An arginine on one of the target's helices sits in the middle of this site, with alanines and methionines nearby and a glutamate and a leucine off to one side. The target is a TNase-like domain-containing protein from Burkholderiales, possibly a single domain of it, and the binder is a nanobody. Every structure here was generated by a model, and every effect on binding was predicted from those structures, not measured.

Target sequence: MIEAALLCLVVGISDGDTIKVRCADQPQKVIRLAEIDAPEKAQAFGQRSKEMLSTLCFKKQAEIRPSTRDRYGRTVARVICTGTDANAAMVRSGMAWAYTRYLTDPKIQAMEIVAHRERLGLWADANPVPPWEWRKSHSKRS

Starting nanobody: QVQLVETGGGLVQPGGSLRLSCTASGFTFIAIVTTWYRQAPGKQRELVAVILVFFDQTNYTDSVRGRFTISRDNTKNMVYLQMNSLKPEDTAVYYCNVFTNESWGQGTQVTVSS

Backbone model:
């Protein structure tokens, strides 16, 4: 079931793929940006990724186009911040990876290829580690 | 829709300089990523330079590295390409493109000839 698009205010940025929004008269909700995976906070480029998403979206009006919910109950969505597709912008700028396991928009993957060729953001690193691999080696904080 | 305007081209002698400008209308900001491309007659459009505006991160194709500089003007929402030490092989129509724009402007002609 696909939820209707919502017009909301971005009231928080948790990291490079997660925001908090307030939509009209409803309680705040957490939005996970669909089809991308940003570096973790402790991972290389994690803070820059969060800063990029904040610059795009924080305290701005956003159109939330939901597609599903994840296992944590978060709305998974395409997020358009004042006319800018934040999901695409994060990948195109090299601040997030295309999440290929459930990727349905080939333009997102194409933008990752372009960002990699241009060596933007995380692609300036010769050996970038994807967040899903980084999480495996850091799944237990000691 | 975003409308792209490239300006600053012209005819110069080898060794000369030009500064190209890129503006985008229809939005209130210069793009997050701006890329300069060029296309010579009978050739494919090729990357020249790219800037990630928020972090001032740049990259260049090898044939122009050290001669061309991509930059931005924070006060005017403009992106520039400063081209120094121009060579005949730099002759092309130069285009800028922004992150989400699926269309191309008219470009600006650069001709390097003695």
């Amino acid at each position: 079931m696909i939820e209707a698009a919502l017009l909301c205010l971005v009231v928080g940025i948790s990291d490079g793929d997660t925001i908090k929004v307030r939509c009209a008269d409803q309680p705040q909700k957490v939005i996970r940006l669909a089809e991308i995976d940003a570096p973790e906070k402790a991972q290389a480029f994690g803070q820059r990724s969060k800063e990029m998403l904040s610059t795009l979206c924080f305290k701005k009006q956003a159109e939330i186009r939901p597609s599903t919910r994840d296992r944590y109950g978060r709305t998974v969505a395409r997020v358009i911040c004042t006319g800018t597709d934040a999901n695409a912008a994060m990948v195109r700028s090299g601040m997030a990876w295309a999440y290929t396991r459930y990727l349905t928009d080939p333009k997102i993957q194409a933008m990752e290829i372009v960002a990699h060729r241009e060596r933007l953001g995380l692609w300036a690193d010769a050996n970038p580690v994807p967040p899903w691999e980084w999480r495996k080696s850091h799944s237990k904080r000691s | 829709q975003v409308q792209l305007v490239e300006t600053g081209g012209g005819l110069v002698q080898p060794g000369g300089s030009l500064r190209l400008s890129c503006t985008a209308s229809g939005f209130t900001f210069i793009a997050i990523v701006t890329t300069w491309y060029r296309q010579a007659p009978g050739k494919q459009r090729e990357l020249v330079a790219v800037i990630l505006v928020f972090f001032d991160q740049t990259n260049y194709t090898d044939s122009v590295r050290g001669r061309f500089t991509i930059s931005r003007d924070n006060t005017k929402n403009m992106v520039y390409l400063q081209m120094n030490s121009l060579k005949p092989e730099d002759t092309a129509v130069y285009y800028c493109n922004v992150f989400t724009n699926e269309s191309w402007g008219q470009g600006t002609q650069v001709t390097v000839s003695s």

Residues are numbered sequentially along each chain, not by an antibody scheme. That central arginine is the target's Arg92, which the nanobody initially met with Val33 and Thr35 of CDR1 and Phe99 of CDR3. Each round edited the baseline, meaning the best design so far, and was compared with it. Edited residues always belong to the nanobody, and the residues they touch to the target.

The first round made Phe29→Leu/Leu52→Trp/Phe99→Tyr/Glu102→Trp. Phe29 had no steady partner, Leu52 rested on the target's Ser93, Phe99 lay against Ala88, Ala89, Arg92 and Met111, and Glu102 grazed Lys107. The set was predicted to destabilize the complex severely. The model could not place the variant reliably, so crowding by the larger side chains is only a guess.

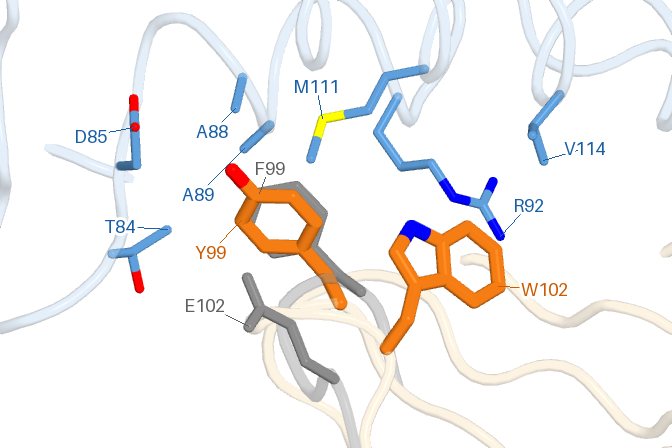
Phe99→Tyr and Glu102→Trp near the target's Ala88, Ala89, Arg92 and Met111, with old side chains gray, new ones orange and target residues blue. The close-ups each come from a single predicted structure, whose polar contacts are dashed; the description keeps to bonds found in a majority of the models.

Round two tried Ile30→Ser/Phe54→Ile/Thr100→Tyr/Asn101→Ser. Of these, only Phe54 in CDR2 had steady contacts, with the target's Met52 and Thr55. By the model, this variant was more likely to bind, and it became the baseline. Ile54 kept both partners, Ser30 brushed Thr84, Ser101 stayed free and Tyr100 reached Met111, while the nanobody's Phe99 gained a backbone hydrogen bond to Arg92. Rings pack well against methionine, but no single edit can take the credit.

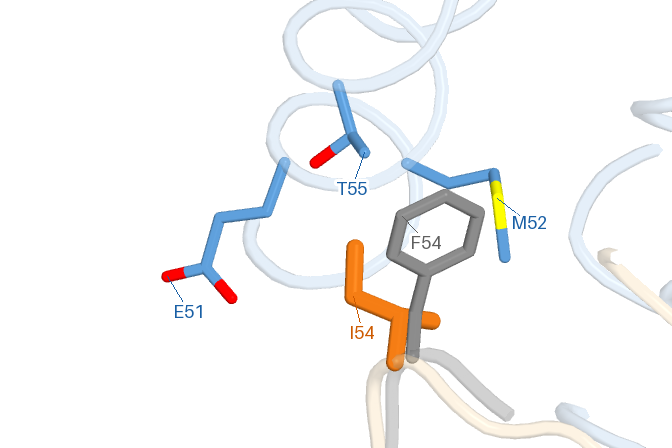
Phe54→Ile beside the target's Glu51, Met52 and Thr55.

Next came Phe55→Gly/Asn59→Ser/Phe99→Lys/Tyr100→His. Phe55 had covered the target's Arg48, Glu51, Met52 and Met95, Asn59 had hydrogen-bonded to the Glu118 backbone, and Phe99 and Tyr100 had shared Met111. The prediction was that these edits were very harmful, and no dependable pose emerged. Removing both phenylalanines probably cost much nonpolar packing, and lysine would bring a positive charge near Arg92.

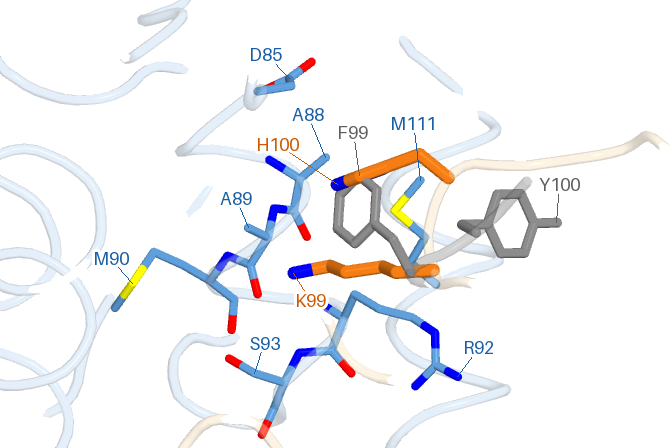
Phe99→Lys and Tyr100→His laid onto the earlier design's pose, near the target's Ala88, Ala89, Arg92 and Met111.

Gln57→Glu, in round four, changed a residue that hydrogen-bonded to the backbone of the target's Arg119 and Gly121 and leaned on Leu120. It was predicted to destabilize the complex. Glu57 left that loop for a salt bridge with Arg48, and the nanobody's Ile32 picked up Thr84. Glutamate cannot donate hydrogen bonds as an amide does, and the new ion pair apparently did not repay the loss.

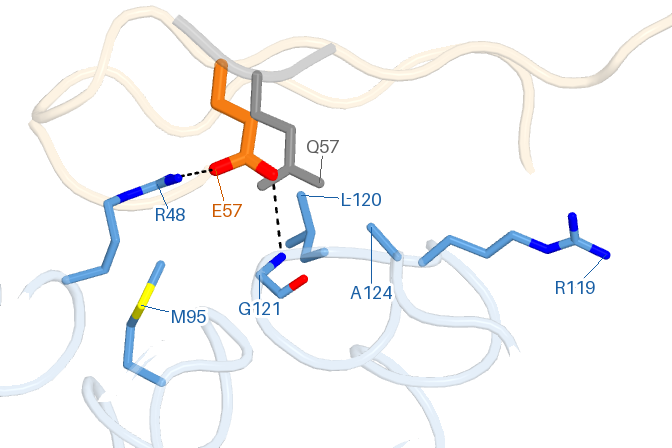
Gln57→Glu among the target's Arg48, Arg119, Leu120 and Gly121.

Round five made Tyr100→Asp, replacing the ring that lay on the target's Met111. The edit was predicted to be harmless but no help, so the baseline stayed. Asp100 hardly reached Met111, and the bond between the nanobody's Phe99 and Arg92 disappeared. Neither contact seems to have been essential in this design.

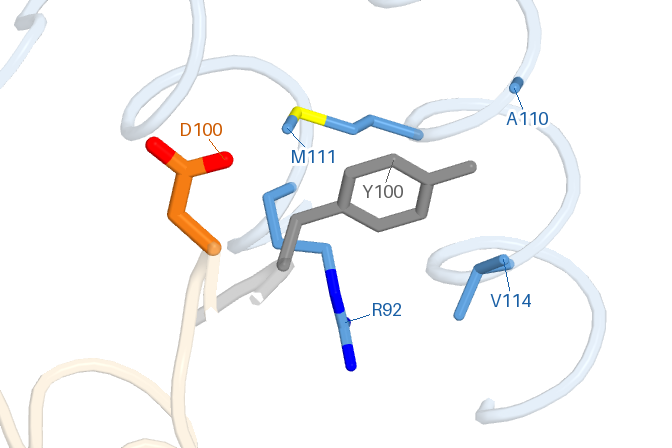
Tyr100→Asp near the target's Arg92, Met111 and Val114.

In round six the edits were Ser30→Asn/Ile32→Arg/Phe55→Val/Phe99→Pro. Ser30 had skimmed the target's Thr84 and Ile32 had touched Leu56, while the phenylalanines held their patches around Met52 and Arg92. The variant was far less likely to bind, by the model, which found no convincing placement. Losing both rings, adding charge beside a leucine and constraining the backbone with proline could each have contributed.

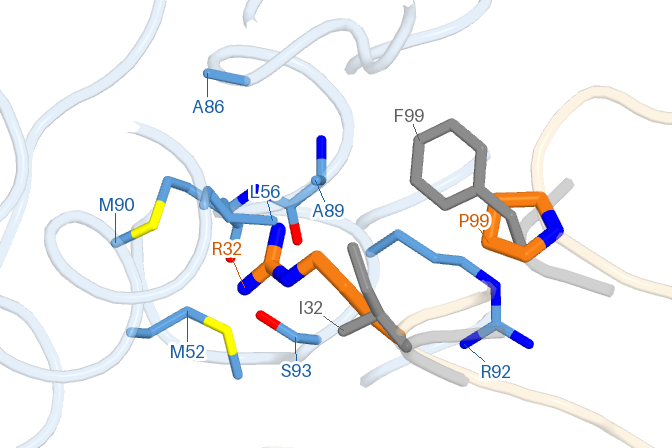
Phe99→Pro and Ile32→Arg laid onto the earlier design's pose, near the target's Leu56, Ala89 and Arg92.

Phe55→Tyr then added just a hydroxyl to the ring that contacted the target's Arg48, Glu51, Met52 and Met95. This was predicted to be harmful. Tyr55 hydrogen-bonded to the Arg48 backbone and still packed against Arg48 and Met95, but it left Glu51 and Met52, and the nanobody's Phe99 lost its hydrogen bond. Satisfying the hydroxyl probably drew the ring out of a better packing position.

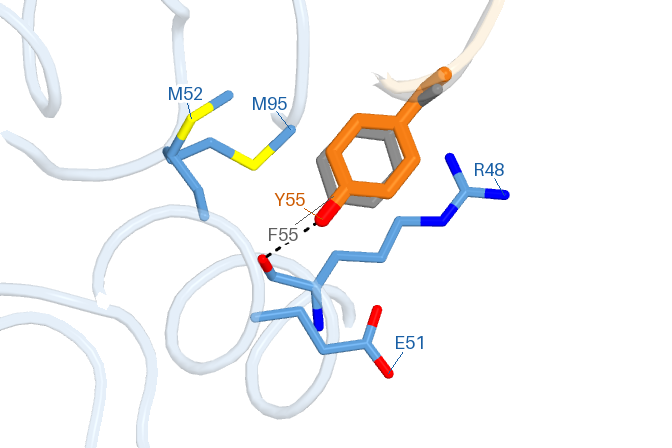
Phe55→Tyr with the target's Arg48, Glu51, Met52 and Met95.

Round eight combined Ser30→Tyr/Leu52→Pro/Asn59→Phe/Tyr100→Pro, at positions that had touched the target's Thr84 (lightly), Ser93, the Glu118 backbone and Met111, respectively. Together they were predicted to destabilize the complex. Tyr30 found Thr55, Phe59 lay on Glu118 and Arg119, and the nanobody's Gln57 added packing on Gly121. However, Pro52 only grazed Leu120, Pro100 had no steady partner, and the hydrogen bonds from positions 59 and 99 were gone. The new packing seemingly fell short of replacing the old contacts.

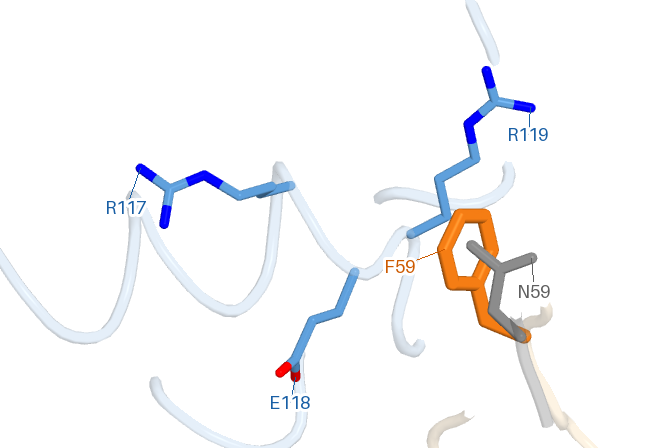
Asn59→Phe beside the target's Arg117, Glu118 and Arg119.

Ile54→Leu followed, exchanging isomers over the target's Met52 and Thr55. By the model, binding was about as likely as before, and isoleucine was retained. Leu54 held Met52 and traded Thr55 for Glu51, suggesting that this stretch of helix tolerates different aliphatic shapes.

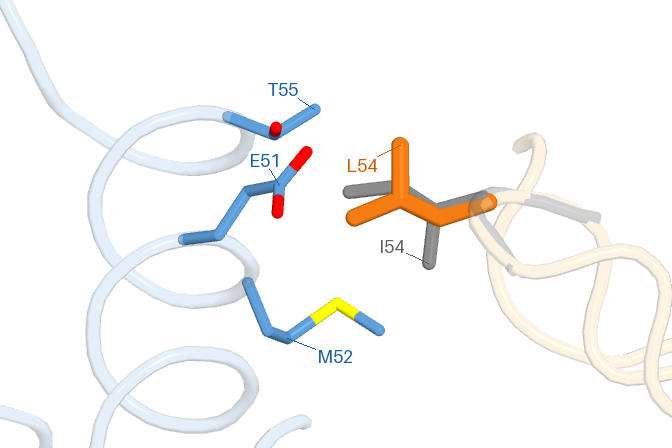
Ile54→Leu near the target's Glu51, Met52 and Thr55.

Round ten made Asn59→Trp alone, at the amide that bonded to the target's Glu118 backbone. The edit was predicted to be very harmful. Trp59 packed on Glu118 and Arg119 without that hydrogen bond, and the nanobody's Phe99 also lost its bond to Arg92. As with phenylalanine in round eight, a bulky ring seemed a poor substitute for a small polar group at this charged helix end.

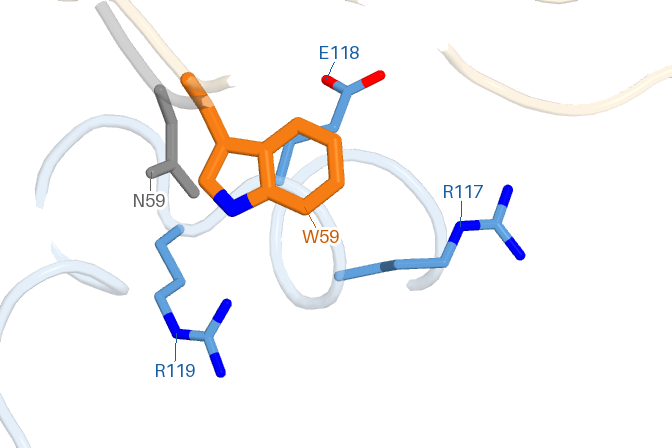
Asn59→Trp against the target's Arg117, Glu118 and Arg119.

Thr34→Trp, in round eleven, altered a CDR1 residue with no steady target contact. It was predicted to stabilize the complex and was carried forward. Trp34 made no steady contact either, but its neighbors shifted: Phe29 packed on the target's Thr84, Ser30 formed a backbone hydrogen bond with Thr84, and Ile32 met Ala89. Meanwhile Val33 left Ser93, and Thr35 lost its hydrogen bonds to Arg92 and Glu118. The tryptophan may have acted indirectly, by reshaping CDR1.

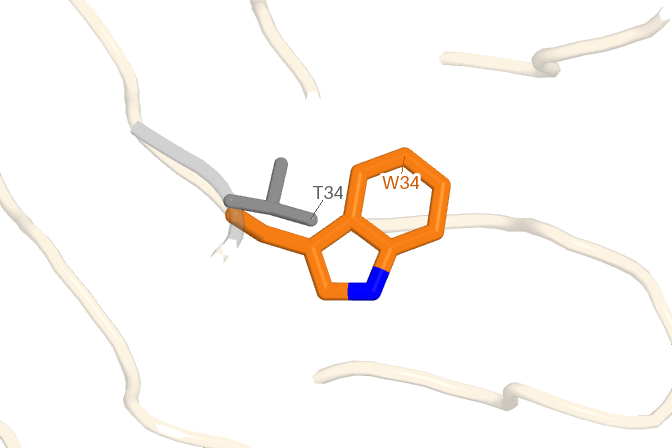
Thr34→Trp, with no target residue close enough to be drawn.

Round twelve made Thr28→Asp, where the threonine only brushed the target's Thr82 and Gly83. The model judged the result more likely to bind, making it the new baseline. Asp28 touched the same pair just as lightly. Elsewhere in the nanobody, Ser30 packed on Thr84 and both Leu52 and Phe55 gained packing on Met52, while Ile32 left Met52 and Phe99 left Met111. The aspartate's own contacts do not explain the gain.

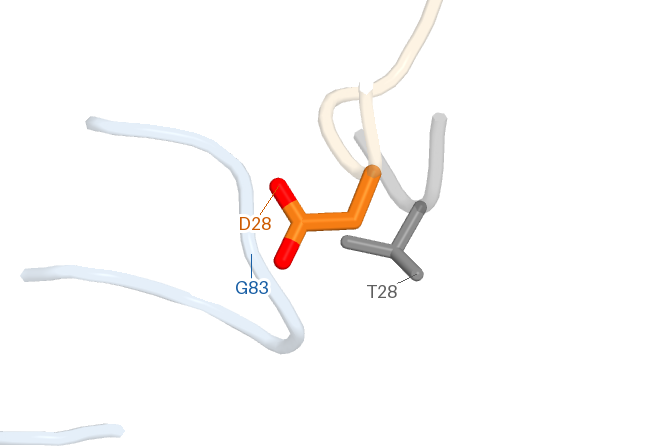
Thr28→Asp near the target's Gly83.

Then came Phe29→Asn/Phe55→Tyr/Phe99→Met/Tyr100→Phe. Phe29 had rested on the target's Thr84, Phe55 on its patch around Met52, Phe99 on Ala88, Ala89 and Arg92, and Tyr100 on Arg92 and Met111. A large destabilization of the complex was predicted. Asn29 kept Thr84 and Phe100 spread onto both alanines, but Met99 lost Ala88 and the backbone bond, and Tyr55 again abandoned Glu51 and Met52. The nanobody's Ser30 and Ile32 also let go of Thr84 and Ala89. Given round seven, Tyr55 probably accounted for part of the loss.

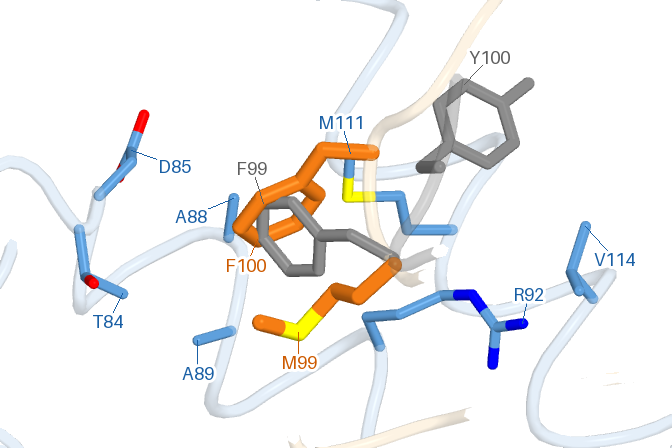
Tyr100→Phe and Phe99→Met near the target's Ala88, Ala89, Arg92 and Met111.

Val50→Met, in round fourteen, lengthened a CDR2 side chain seated against the target's Glu118 and Leu120. By the model, binding became much less likely. Met50 kept only Leu120, and farther away the nanobody lost Phe29's packing and Ser30's hydrogen bond at Thr84, along with Phe55's contact with Met52. The longer chain may have fitted badly enough to shift the whole binder.

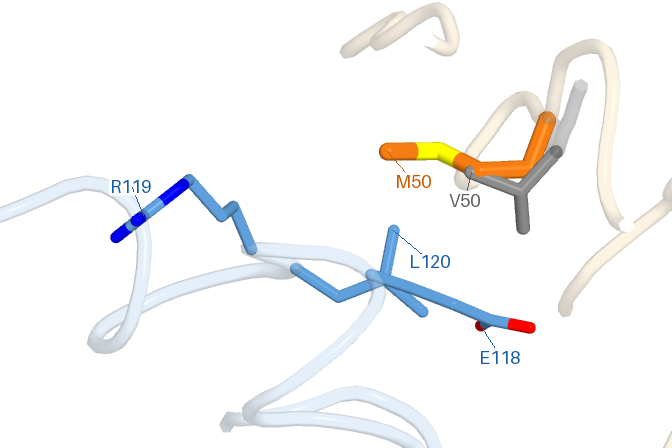
Val50→Met by the target's Glu118, Arg119 and Leu120.

Round fifteen introduced Asp28→Ile/Ser30→Gly/Ala31→Gly/Ile54→Phe. Asp28 had skimmed the target's Thr82 and Gly83, Ser30 had bonded to Thr84, Ala31 had no steady partner, and Ile54 lay on Met52 and Thr55. The combination was predicted to be harmful. Phe54 added Leu56, but Ile28 merely grazed Gly83, Gly31 stayed free and Gly30 lost the hydrogen bond. The nanobody's Phe99 regained Met111, while Leu52 left Met52 and Tyr100 left Arg92. Adjacent glycines may have loosened CDR1, though the edits cannot be separated.

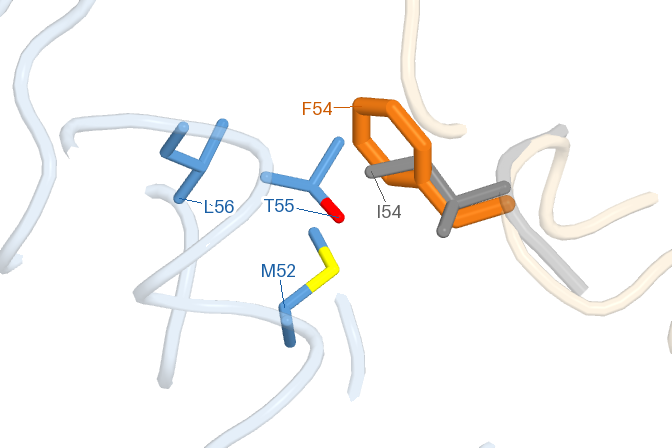
Ile54→Phe over the target's Met52, Thr55 and Leu56.

Tyr100→Thr next restored the starting residue in place of a ring that now touched the target's Arg92 as well as Met111. The reversion was predicted to destabilize the complex. Thr100 barely reached Thr84, and the nanobody's Phe29 and Ser30 lost their hold there, although Asn59 gained Arg119 and Phe99 regained Met111. Since aspartate had been tolerated earlier, the ring may have mattered more once CDR1 had changed.

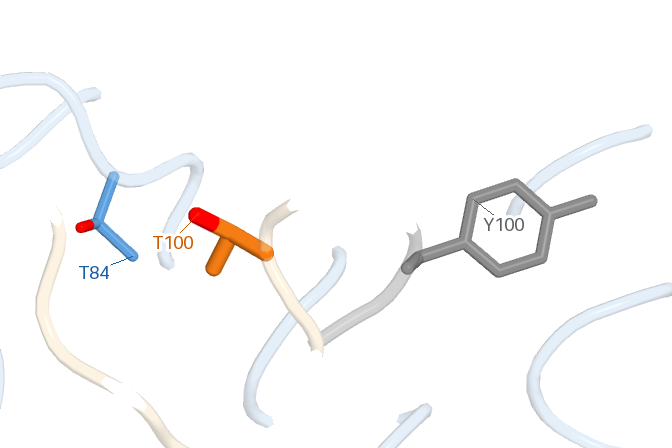
Tyr100→Thr near the target's Thr84, with the old binder laid onto the new pose.

Round seventeen made Ile54→Val, shortening the side chain on the target's Met52 and Thr55. The prediction was a harmless edit with no real gain, and the baseline stood. Val54 kept both partners, so the extra carbon apparently contributed little.

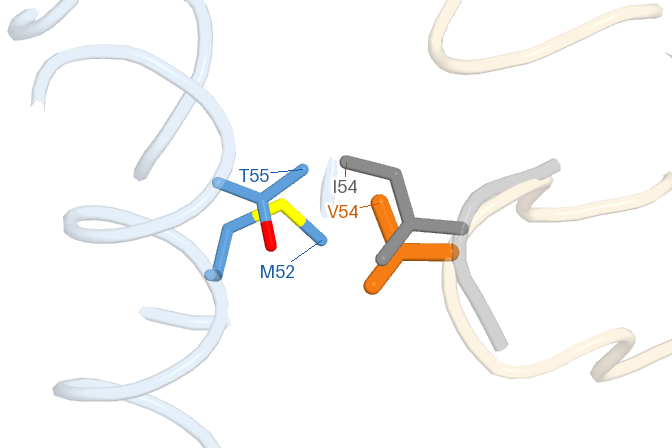
Ile54→Val beside the target's Met52 and Thr55.

Round eighteen tried Leu52→Phe/Phe55→Ala/Phe99→Tyr/Tyr100→Lys. Leu52 had touched the target's Met52 and Ser93, Phe55 the patch from Arg48 to Met95, and Phe99 and Tyr100 had both packed on Arg92. These edits were predicted to be severely harmful, and the model settled on no reliable pose. Stripping the ring from position 55 and placing lysine near an arginine are plausible causes.

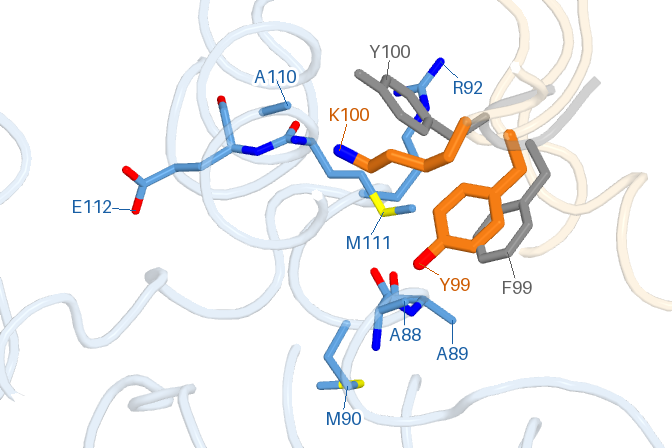
Phe99→Tyr and Tyr100→Lys laid onto the earlier design's pose, near the target's Ala88, Ala89, Arg92 and Met111.

The best design was therefore the baseline from round twelve, carrying Thr28→Asp/Ile30→Ser/Thr34→Trp/Phe54→Ile/Thr100→Tyr/Asn101→Ser. By the model, it was far more likely to bind than the starting nanobody, and its interface was predicted with confidence. In that structure Thr35 again hydrogen-bonded to the target's Arg92 and Glu118, and Glu102 formed a salt bridge with Lys107.

Final nanobody: QVQLVETGGGLVQPGGSLRLSCTASGFDFSAIVWTWYRQAPGKQRELVAVILVIFDQTNYTDSVRGRFTISRDNTKNMVYLQMNSLKPEDTAVYYCNVFYSESWGQGTQVTVSS

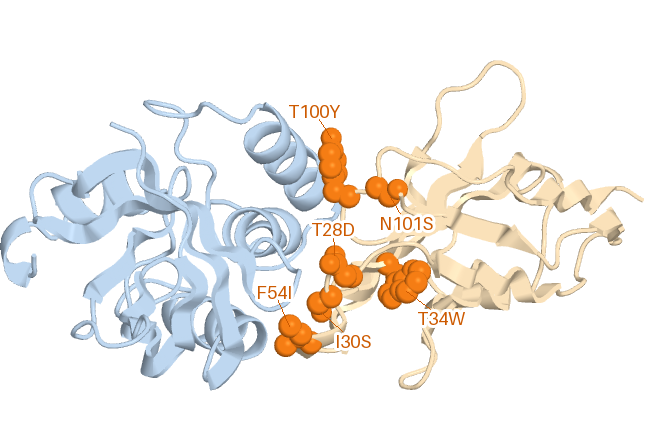
The whole final complex, with the target pale blue, the binder pale orange and side chains that differ from the start as orange spheres.

For this target, the predictions favor aromatic packing on two patches. One, formed by the target's Arg48, Glu51, Met52 and Met95, preferred phenylalanine to tyrosine at binder position 55, with isoleucine, leucine or valine serving equally at 54. The other, around Ala88, Ala89, Arg92 and Met111, was best served by Phe99 and Tyr100, although position 99 was never changed alone. Along the target's Glu118 to Gly121, they favor a compact valine at binder position 50 and amides at 57 and 59 that can hydrogen-bond to the backbone. In CDR1 they favor Asp28 and Trp34, probably for indirect reasons, with Phe29 and Ser30 against the target's Thr84. They argue against a longer chain at 50, an acid at 57, a bulky ring at 59, and giving up existing packing or backbone hydrogen bonds for an attractive new contact.